# Shaping a minibinder against a DUF7888 protein

The target is a DUF7888 domain-containing protein from Pseudozyma flocculosa, or possibly one domain of it: MKFFSASSLAIAFAVTGMANAAAVPAQADGNTLVAARADGNTLENFAAIPDQADDHTLESRAAGAVAGVAAKYIIKQVGNAAVAEAIAQAFKTLGGLGQWNSARERFTKNTVAAMWARRPRNARAAVCYNMAYRVSRPSQMTPVTSVEFRLGNLNTDYDCFYMWGPDNHFNSQGDGGYINLATITQGNCSFDKKTSDIYCA

The starting design is an 83-residue minibinder: MEEMTKNELAEAFMDFIGEKAGDIGEVSLKPSKNGDLKMEARLKSPEAKKKFKKLFVEFLVENFGKDSFDKEDVKEYLKEVIK

Here is the predicted structure of the unmutated complex.
Amino acid sequence: MKFFSASSLAIAFAVTGMANAAAVPAQADGNTLVAARADGNTLENFAAIPDQADDHTLESRAAGAVAGVAAKYIIKQVGNAAVAEAIAQAFKTLGGLGQWNSARERFTKNTVAAMWARRPRNARAAVCYNMAYRVSRPSQMTPVTSVEFRLGNLNTDYDCFYMWGPDNHFNSQGDGGYINLATITQGNCSFDKKTSDIYCA
Amino acid sequence: MEEMTKNELAEAFMDFIGEKAGDIGEVSLKPSKNGDLKMEARLKSPEAKKKFKKLFVEFLVENFGKDSFDKEDVKEYLKEVIK
Repeated sequence: MKFFSASSLAIAFAVTGMANAAAVPAQADGNTLVAARADGNTLENFAAIPDQADDHTLESRAAGAVAGVAAKYIIKQVGNAAVAEAIAQAFKTLGGLGQWNSARERFTKNTVAAMWARRPRNARAAVCYNMAYRVSRPSQMTPVTSVEFRLGNLNTDYDCFYMWGPDNHFNSQGDGGYINLATITQGNCSFDKKTSDIYCA
Repeated sequence: MEEMTKNELAEAFMDFIGEKAGDIGEVSLKPSKNGDLKMEARLKSPEAKKKFKKLFVEFLVENFGKDSFDKEDVKEYLKEVIK
């Protein structure tokens, strides 16, 4: 067993030498799907759906759930208002939830699409990610909006933001993929499927 | 036999417990500083803790087989996960 031995699981690095980038980048085709739609989904653009305002402004509301499991979101930090609005819109369009990974995959893809529709003029990438990362030029990104996504009793956090060039790297430090990283890039920003990194020239 | 990273393992386990565990408490899977996902389980009772541990071992057996893990390493990991 290459990735995994019994003695390694409990220590969390086990079989050793797992290149996290090698495992998941193929699942990160999200930028291709959304980028082909230019400025994202029209439904997210007009965002005139009455449920965009939470009664707590930044806290989630319960959405209908498939099989009696409820979803919620909680905005833990607002770095950018367009991102917070995009999260609310994405949640409204979440639809049937299914299992944990499919539900949060839809949430993150919907969020990035809604972020793209609302992007500042200088934004060249929209990103949501639930693992560790570095941005090489942090003055060339919006402050992070942090959101907790919950499905039933399970939860995770995403950092969502815009970034731009010149010469700015987003380096993922996890294994990426749709369920963990969603992104749209344009112009001088591009997504590398093998590394799950973004480079804005 | 497929290979999994530890982050992929943690993600797959979240699907497993979301499907099987019912209302045992709260389980989070959130980023850590080194790029790995850190699992925390805040379980509502001693019975929920037993169920969580049992499901974790069941998940390992179902996906990797009985002899794929060291029981003491699993116990030690679960001590860090269960709050």

The target site includes aromatic residues (Phe3, Phe4, Phe13, Trp100), two arginines (Arg104, Arg150), a strand around Leu154 and several loops. Every structure and outcome here comes from computational prediction, and none has been measured at the bench.

Each mutant is compared with the baseline, the best design so far. That is initially the starting design, which cannot be placed on the target with confidence.

## The binder's helices and strands

Would aspartate in place of Gly35, in the binder's second strand, and leucine in place of Phe64, in its second helix, tighten or loosen the grip on the target? Loosen it, the prediction says. The mutations add a charge and remove a ring, but neither design has a reliable position from which to explain the loss.

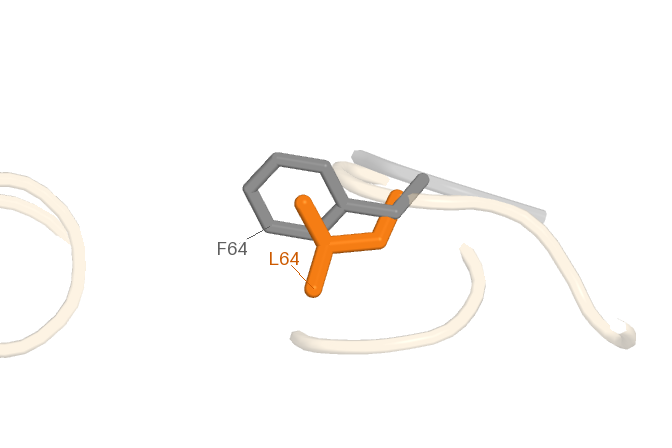
Leucine (orange) in place of Phe64 (gray), with the old binder laid onto the new pose and no target residue (otherwise blue) near enough to draw. Throughout, dashed lines are the polar contacts of just the one model drawn; the discussion ignores those that don't recur across predictions.

What is the binding consequence of histidine in place of Leu9, in the first helix, with aspartate in place of Glu26, in the first strand? Reduced predicted binding. One side chain becomes more polar and the other shorter, with no dependable contacts to show which matters.

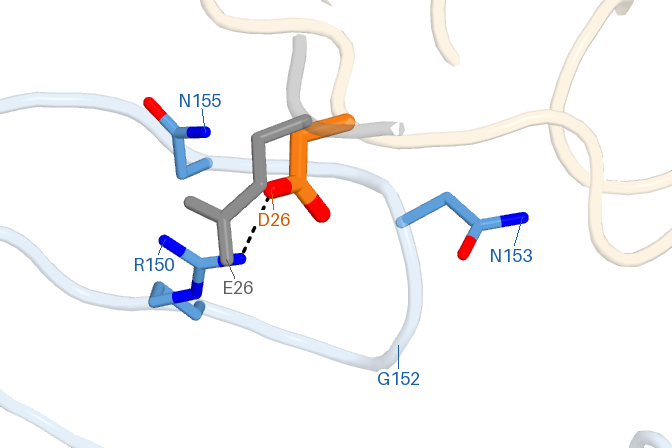
Aspartate in place of Glu26, with target Arg150, Asn153 and Asn155.

At a best estimate, do tryptophan in place of Met14, in the first helix, and asparagine in place of Gly35 strengthen, weaken or preserve binding? They weaken it, as computed. Both add bulk, but the binder's placement stays uncertain, and so does the cause.

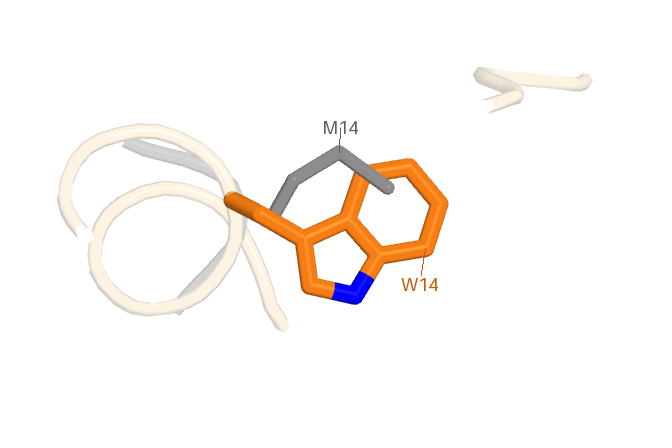
Tryptophan in place of Met14, with the old binder overlaid on the new pose and no target residue in range.

How does binding fare with glutamine in place of Glu3, in the opening loop, and aspartate in place of Glu11, in the first helix? It is predicted to be impaired. One acid loses its charge and the other some reach, though no trustworthy pose links either change to the result.

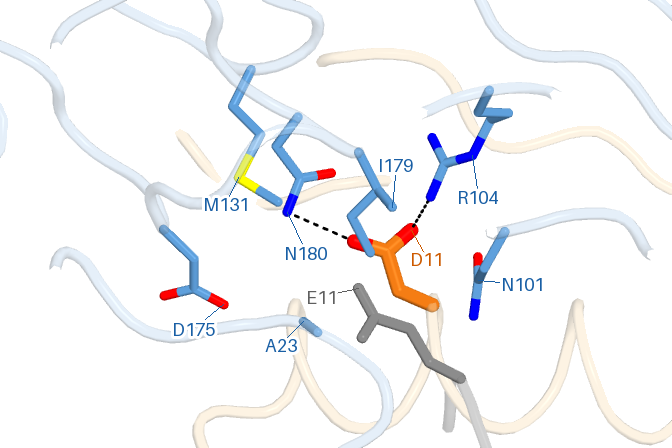
Aspartate in place of Glu11, with target Asn101, Arg104, Ile179 and Asn180.

Would proline in place of Glu3 and tyrosine in place of Asn7, in the first helix, make the grip tighter or looser? Looser, as modelled. Proline restricts the backbone and tyrosine replaces a small amide with a large ring, but the contacts are too uncertain to supply a reason.

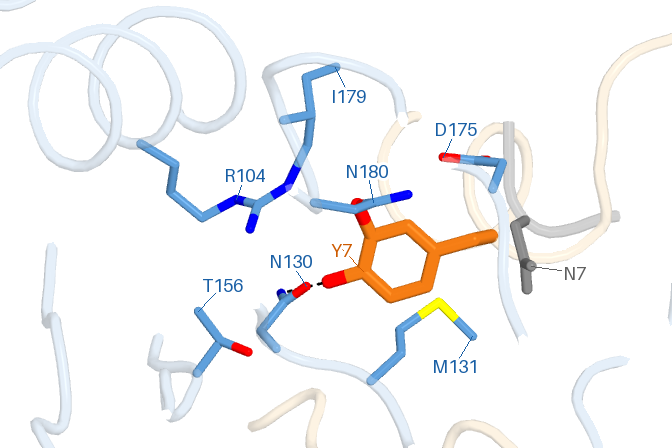
Tyrosine in place of Asn7, with target Arg104, Met131 and Asp175.

What follows for binding from isoleucine in place of Glu11 and leucine in place of Met14? A predicted reduction. Making this face of the first helix more hydrophobic does not give the binder a definite seat on the target.

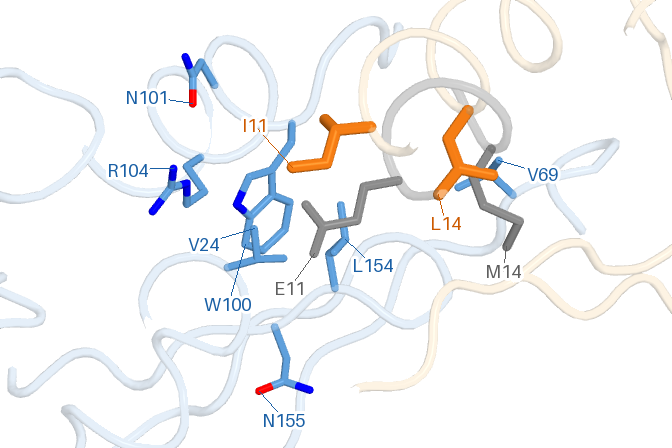
Isoleucine in place of Glu11 and leucine in place of Met14, with target Trp100, Arg104 and Leu154.

Is binding likely to be strengthened, weakened or preserved by isoleucine in place of Glu8 and tyrosine in place of Met14? Weakened, by the computed estimate. The first helix sheds a charge and gains a ring, again without reliable contacts to interpret.

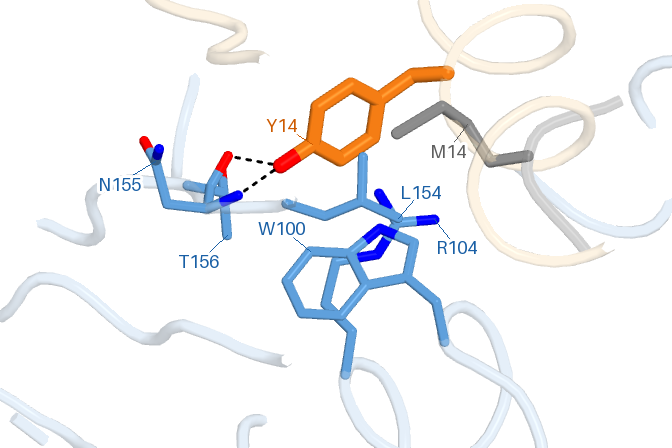
Tyrosine in place of Met14, with target Trp100, Arg104 and Leu154.

What is the binding outcome of methionine in place of Asp15, in the first helix, and tryptophan in place of Phe64? Impaired binding is expected. An acid turns nonpolar and a ring grows, but the unresolved pose leaves the drop unexplained.

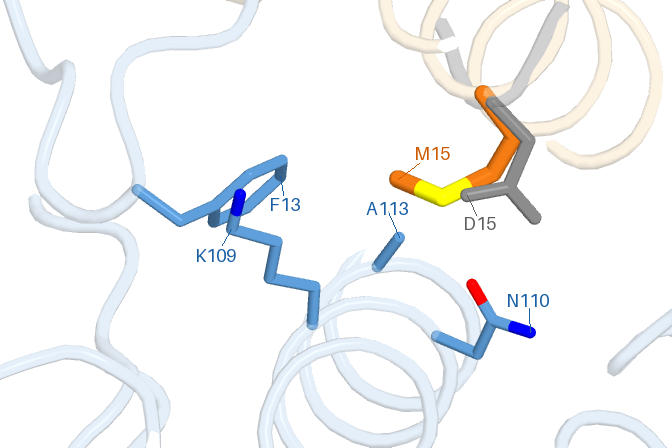
Methionine in place of Asp15, with the old binder overlaid on the new pose near target Phe13, Lys109 and Asn110.

Does the grip tighten or loosen with asparagine in place of Leu9 and arginine in place of Tyr77, in the third helix? It is predicted to loosen. Both mutations give up hydrophobic surface, which could affect the fold or the interface; no firm pose distinguishes the two. The starting design remains the baseline.

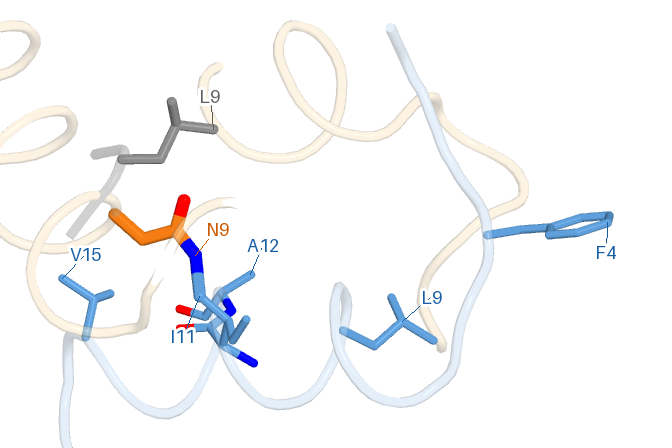
Asparagine in place of binder Leu9, with target Phe4, Leu9, Ile11 and Ala12.

What do isoleucine in place of Val27, in the first strand, and lysine in place of Arg42, in the second, mean for binding? Enhanced predicted binding, and this mutant becomes the baseline.

The binder now has a well-defined position. The backbone of its Ile27 hydrogen-bonds to the backbone of target Asn153 and Asn155, as neighbouring strands do in a sheet, and the residue rests against target Leu154. Isoleucine keeps valine's strand-friendly branching and adds a carbon, which may improve that fit. Lys42 makes no consistent target contact, but the mutations arrive together, so neither can take sole credit.

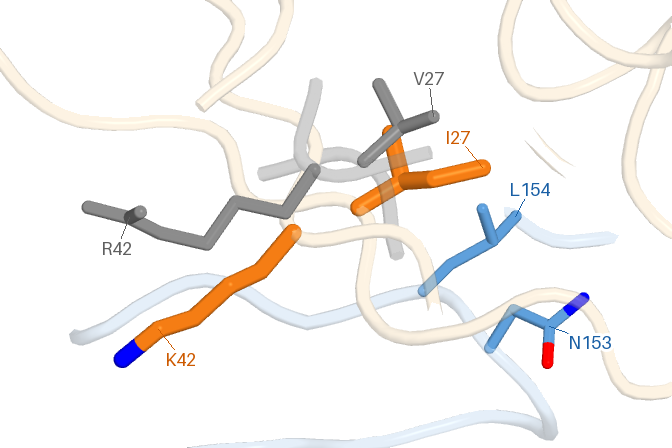
Isoleucine in place of Val27 and lysine in place of Arg42, with target Asn153 and Leu154.

## The first helix against the target

By the best estimate, do phenylalanine in place of Leu9 and methionine in place of Glu11 strengthen, weaken or preserve binding? They weaken it greatly in the prediction, so the baseline stays.

In the baseline, Leu9 lies against target Phe3 and Phe4. Glu11 forms a salt bridge with target Arg104, touches Ile179, and hydrogen-bonds to Asn180 and, through its backbone, Asn101. The mutant loses its defined position altogether. Uncharged methionine cannot keep the salt bridge, a plausible cause, although this pair alone cannot separate the two mutations.

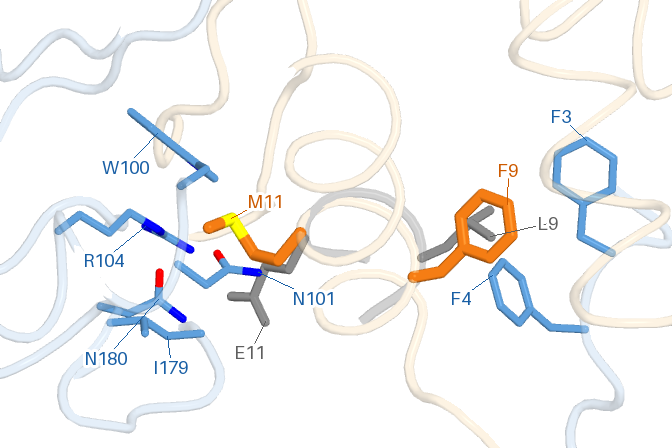
Phenylalanine in place of Leu9 and methionine in place of Glu11, overlaid on the earlier pose with target Phe3, Phe4, Arg104 and Asn180.

How does binding respond to phenylalanine in place of Leu9 when its partner is isoleucine in place of Ala10? Predicted binding improves greatly, and both mutations join the baseline.

Where Leu9 meets target Phe3 and Phe4, Phe9 meets only Phe4, but the binder shifts and its Asp73 gains contact with target Phe3. Position 10 has no lasting target contact before or after, so any effect is probably indirect, perhaps through the binder's own packing. Phe9 is evidently acceptable in this setting, which points suspicion at Met11 in the previous mutant.

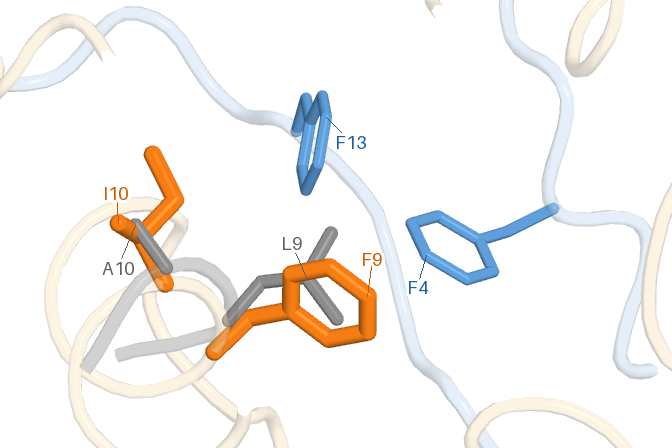
Phenylalanine in place of Leu9 and isoleucine in place of Ala10, with the old binder overlaid on the new pose near target Phe4 and Phe13.

## Around the target's Met131, Trp100 and phenylalanines

Would glutamine in place of Pro31, in the first strand, and methionine in place of Phe64 tighten or loosen the hold? Loosen it sharply, according to the prediction. Baseline Pro31 sits against target Met131, while Phe64 has no regular partner on the target. The mutant can no longer be placed reliably. A flexible, polar glutamine may suit Met131 less than proline's compact ring does, though losing Phe64 could also disturb the fold.

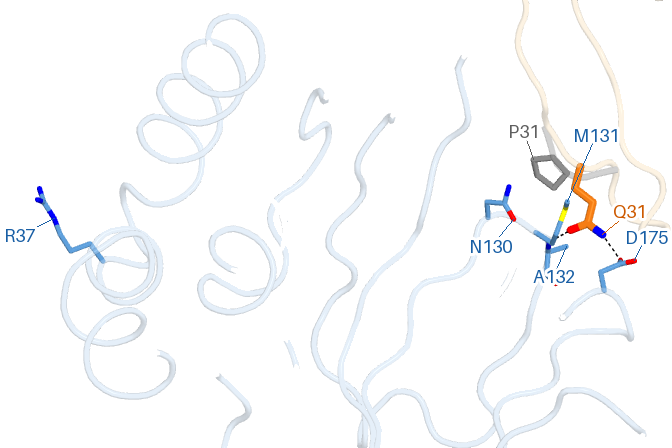
Glutamine in place of Pro31, with target Asn130, Met131 and Ala132.

What is the consequence of isoleucine in place of Met14 and leucine in place of Val74, in the third helix? Much reduced predicted binding. Baseline Met14 nestles against target Trp100 and Leu154, and Val74 against target Phe3, whereas the mutant has no dependable pose. Both replacements are still hydrophobic, so shape is the likelier problem. Isoleucine, for instance, branches near the backbone and lacks methionine's flexible reach.

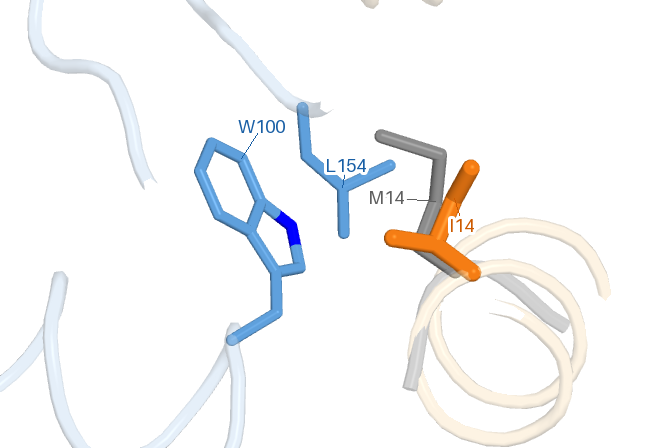
Isoleucine in place of Met14, overlaid on the earlier pose with target Trp100 and Leu154.

Should we expect tyrosine in place of Asp23, in the loop before the first strand, and histidine in place of Tyr77 to strengthen, weaken or preserve binding? Weaken it greatly, by the computed estimate.

Position 23 only grazes target Asn153 with either side chain. Tyr77, however, leans on target Phe3 and Phe13, and His77 keeps neither contact. The binder shifts, and its Asp73 parts from target Lys2 and Phe3. This suggests that a smaller, more polar ring serves the aromatic patch poorly, though Tyr23 may contribute.

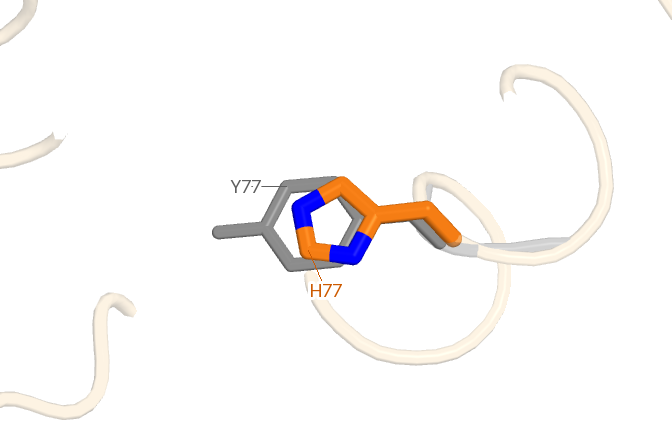
Histidine in place of Tyr77, with the old binder overlaid on the new pose and no target residue close enough to show.

How would you characterise binding with aspartate in place of Glu19, in the first helix, and phenylalanine in place of Leu37, in the second strand? Improved, as predicted, and both mutations are kept.

Leu37 touches target Met131, while the larger Phe37 also reaches Asn130 and Asn180. The shorter Asp19 gives up Glu19's hydrogen bond and packing with target Gln99. As the pose adjusts, binder Asp15 gains a backbone hydrogen bond to that glutamine, binder Ile24 and Gly25 gain their own to target Asn153, and binder Leu29 leaves target Trp100. The gains seem to outweigh the losses, but either mutation could drive the shift.

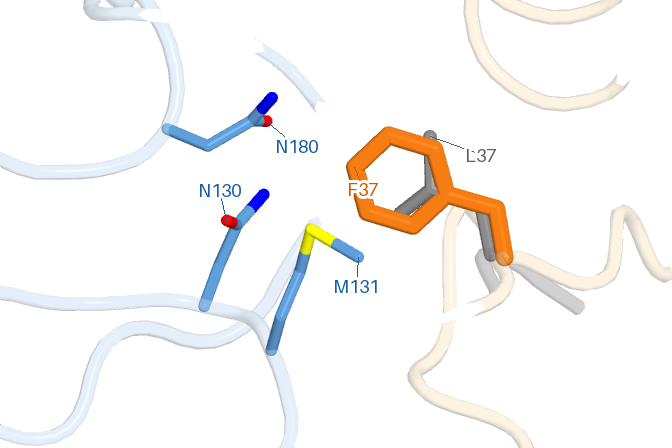
Phenylalanine in place of Leu37, with target Asn130, Met131 and Asn180.

## The whole interface

The best design carries Phe9, Ile10, Asp19, Ile27, Phe37 and Lys42. It has a confidently modelled interface and is predicted to bind far better than the start.

Its sequence is: MEEMTKNEFIEAFMDFIGDKAGDIGEISLKPSKNGDFKMEAKLKSPEAKKKFKKLFVEFLVENFGKDSFDKEDVKEYLKEVIK

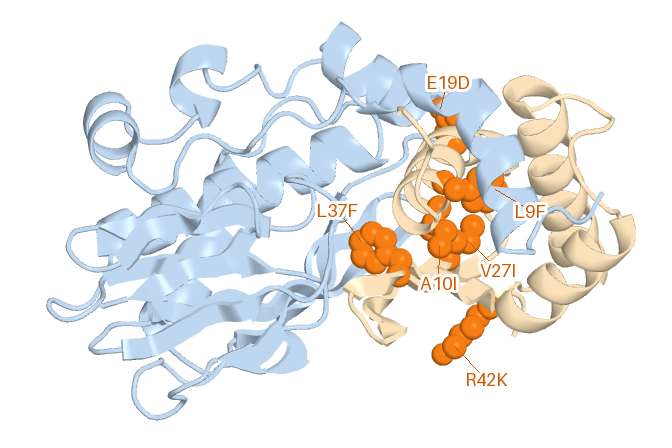
The final complex, with the target pale blue, the binder pale orange and side chains that differ from the start as orange spheres.

The predictions favor a binder strand that pairs with the target's backbone at Asn153 and Asn155, through positions 27 and 29. A branched hydrophobic residue, Ile27, covers target Leu154, and an acid, Glu26, meets target Arg150. Nearby, the binder's compact Pro31 and aromatic Phe37 share target Met131.

On the first helix, they favor a long acid at position 11 for target Arg104, flexible methionine at 14 for target Trp100 and Leu154, and hydrogen-bonding aspartate at 15 for target Gln99 to Asn101. The target's phenylalanines call for hydrophobic, largely aromatic partners. In the final pose, binder Met4, Phe9 and Phe64 meet target Phe13, binder Phe56 and Tyr77 meet target Phe4, and binder Leu60 and Phe69 meet target Phe3.

Because the mutations come in pairs, cautions about single positions are inferences. The predictions argue most clearly against removing the binder's charge at 11, reshaping Met14, or putting more polar residues at 31 and 77. Extra hydrophobicity alone is no recipe: the favored design offers nonpolar surface to the target's nonpolar patches and keeps acids opposite its arginines.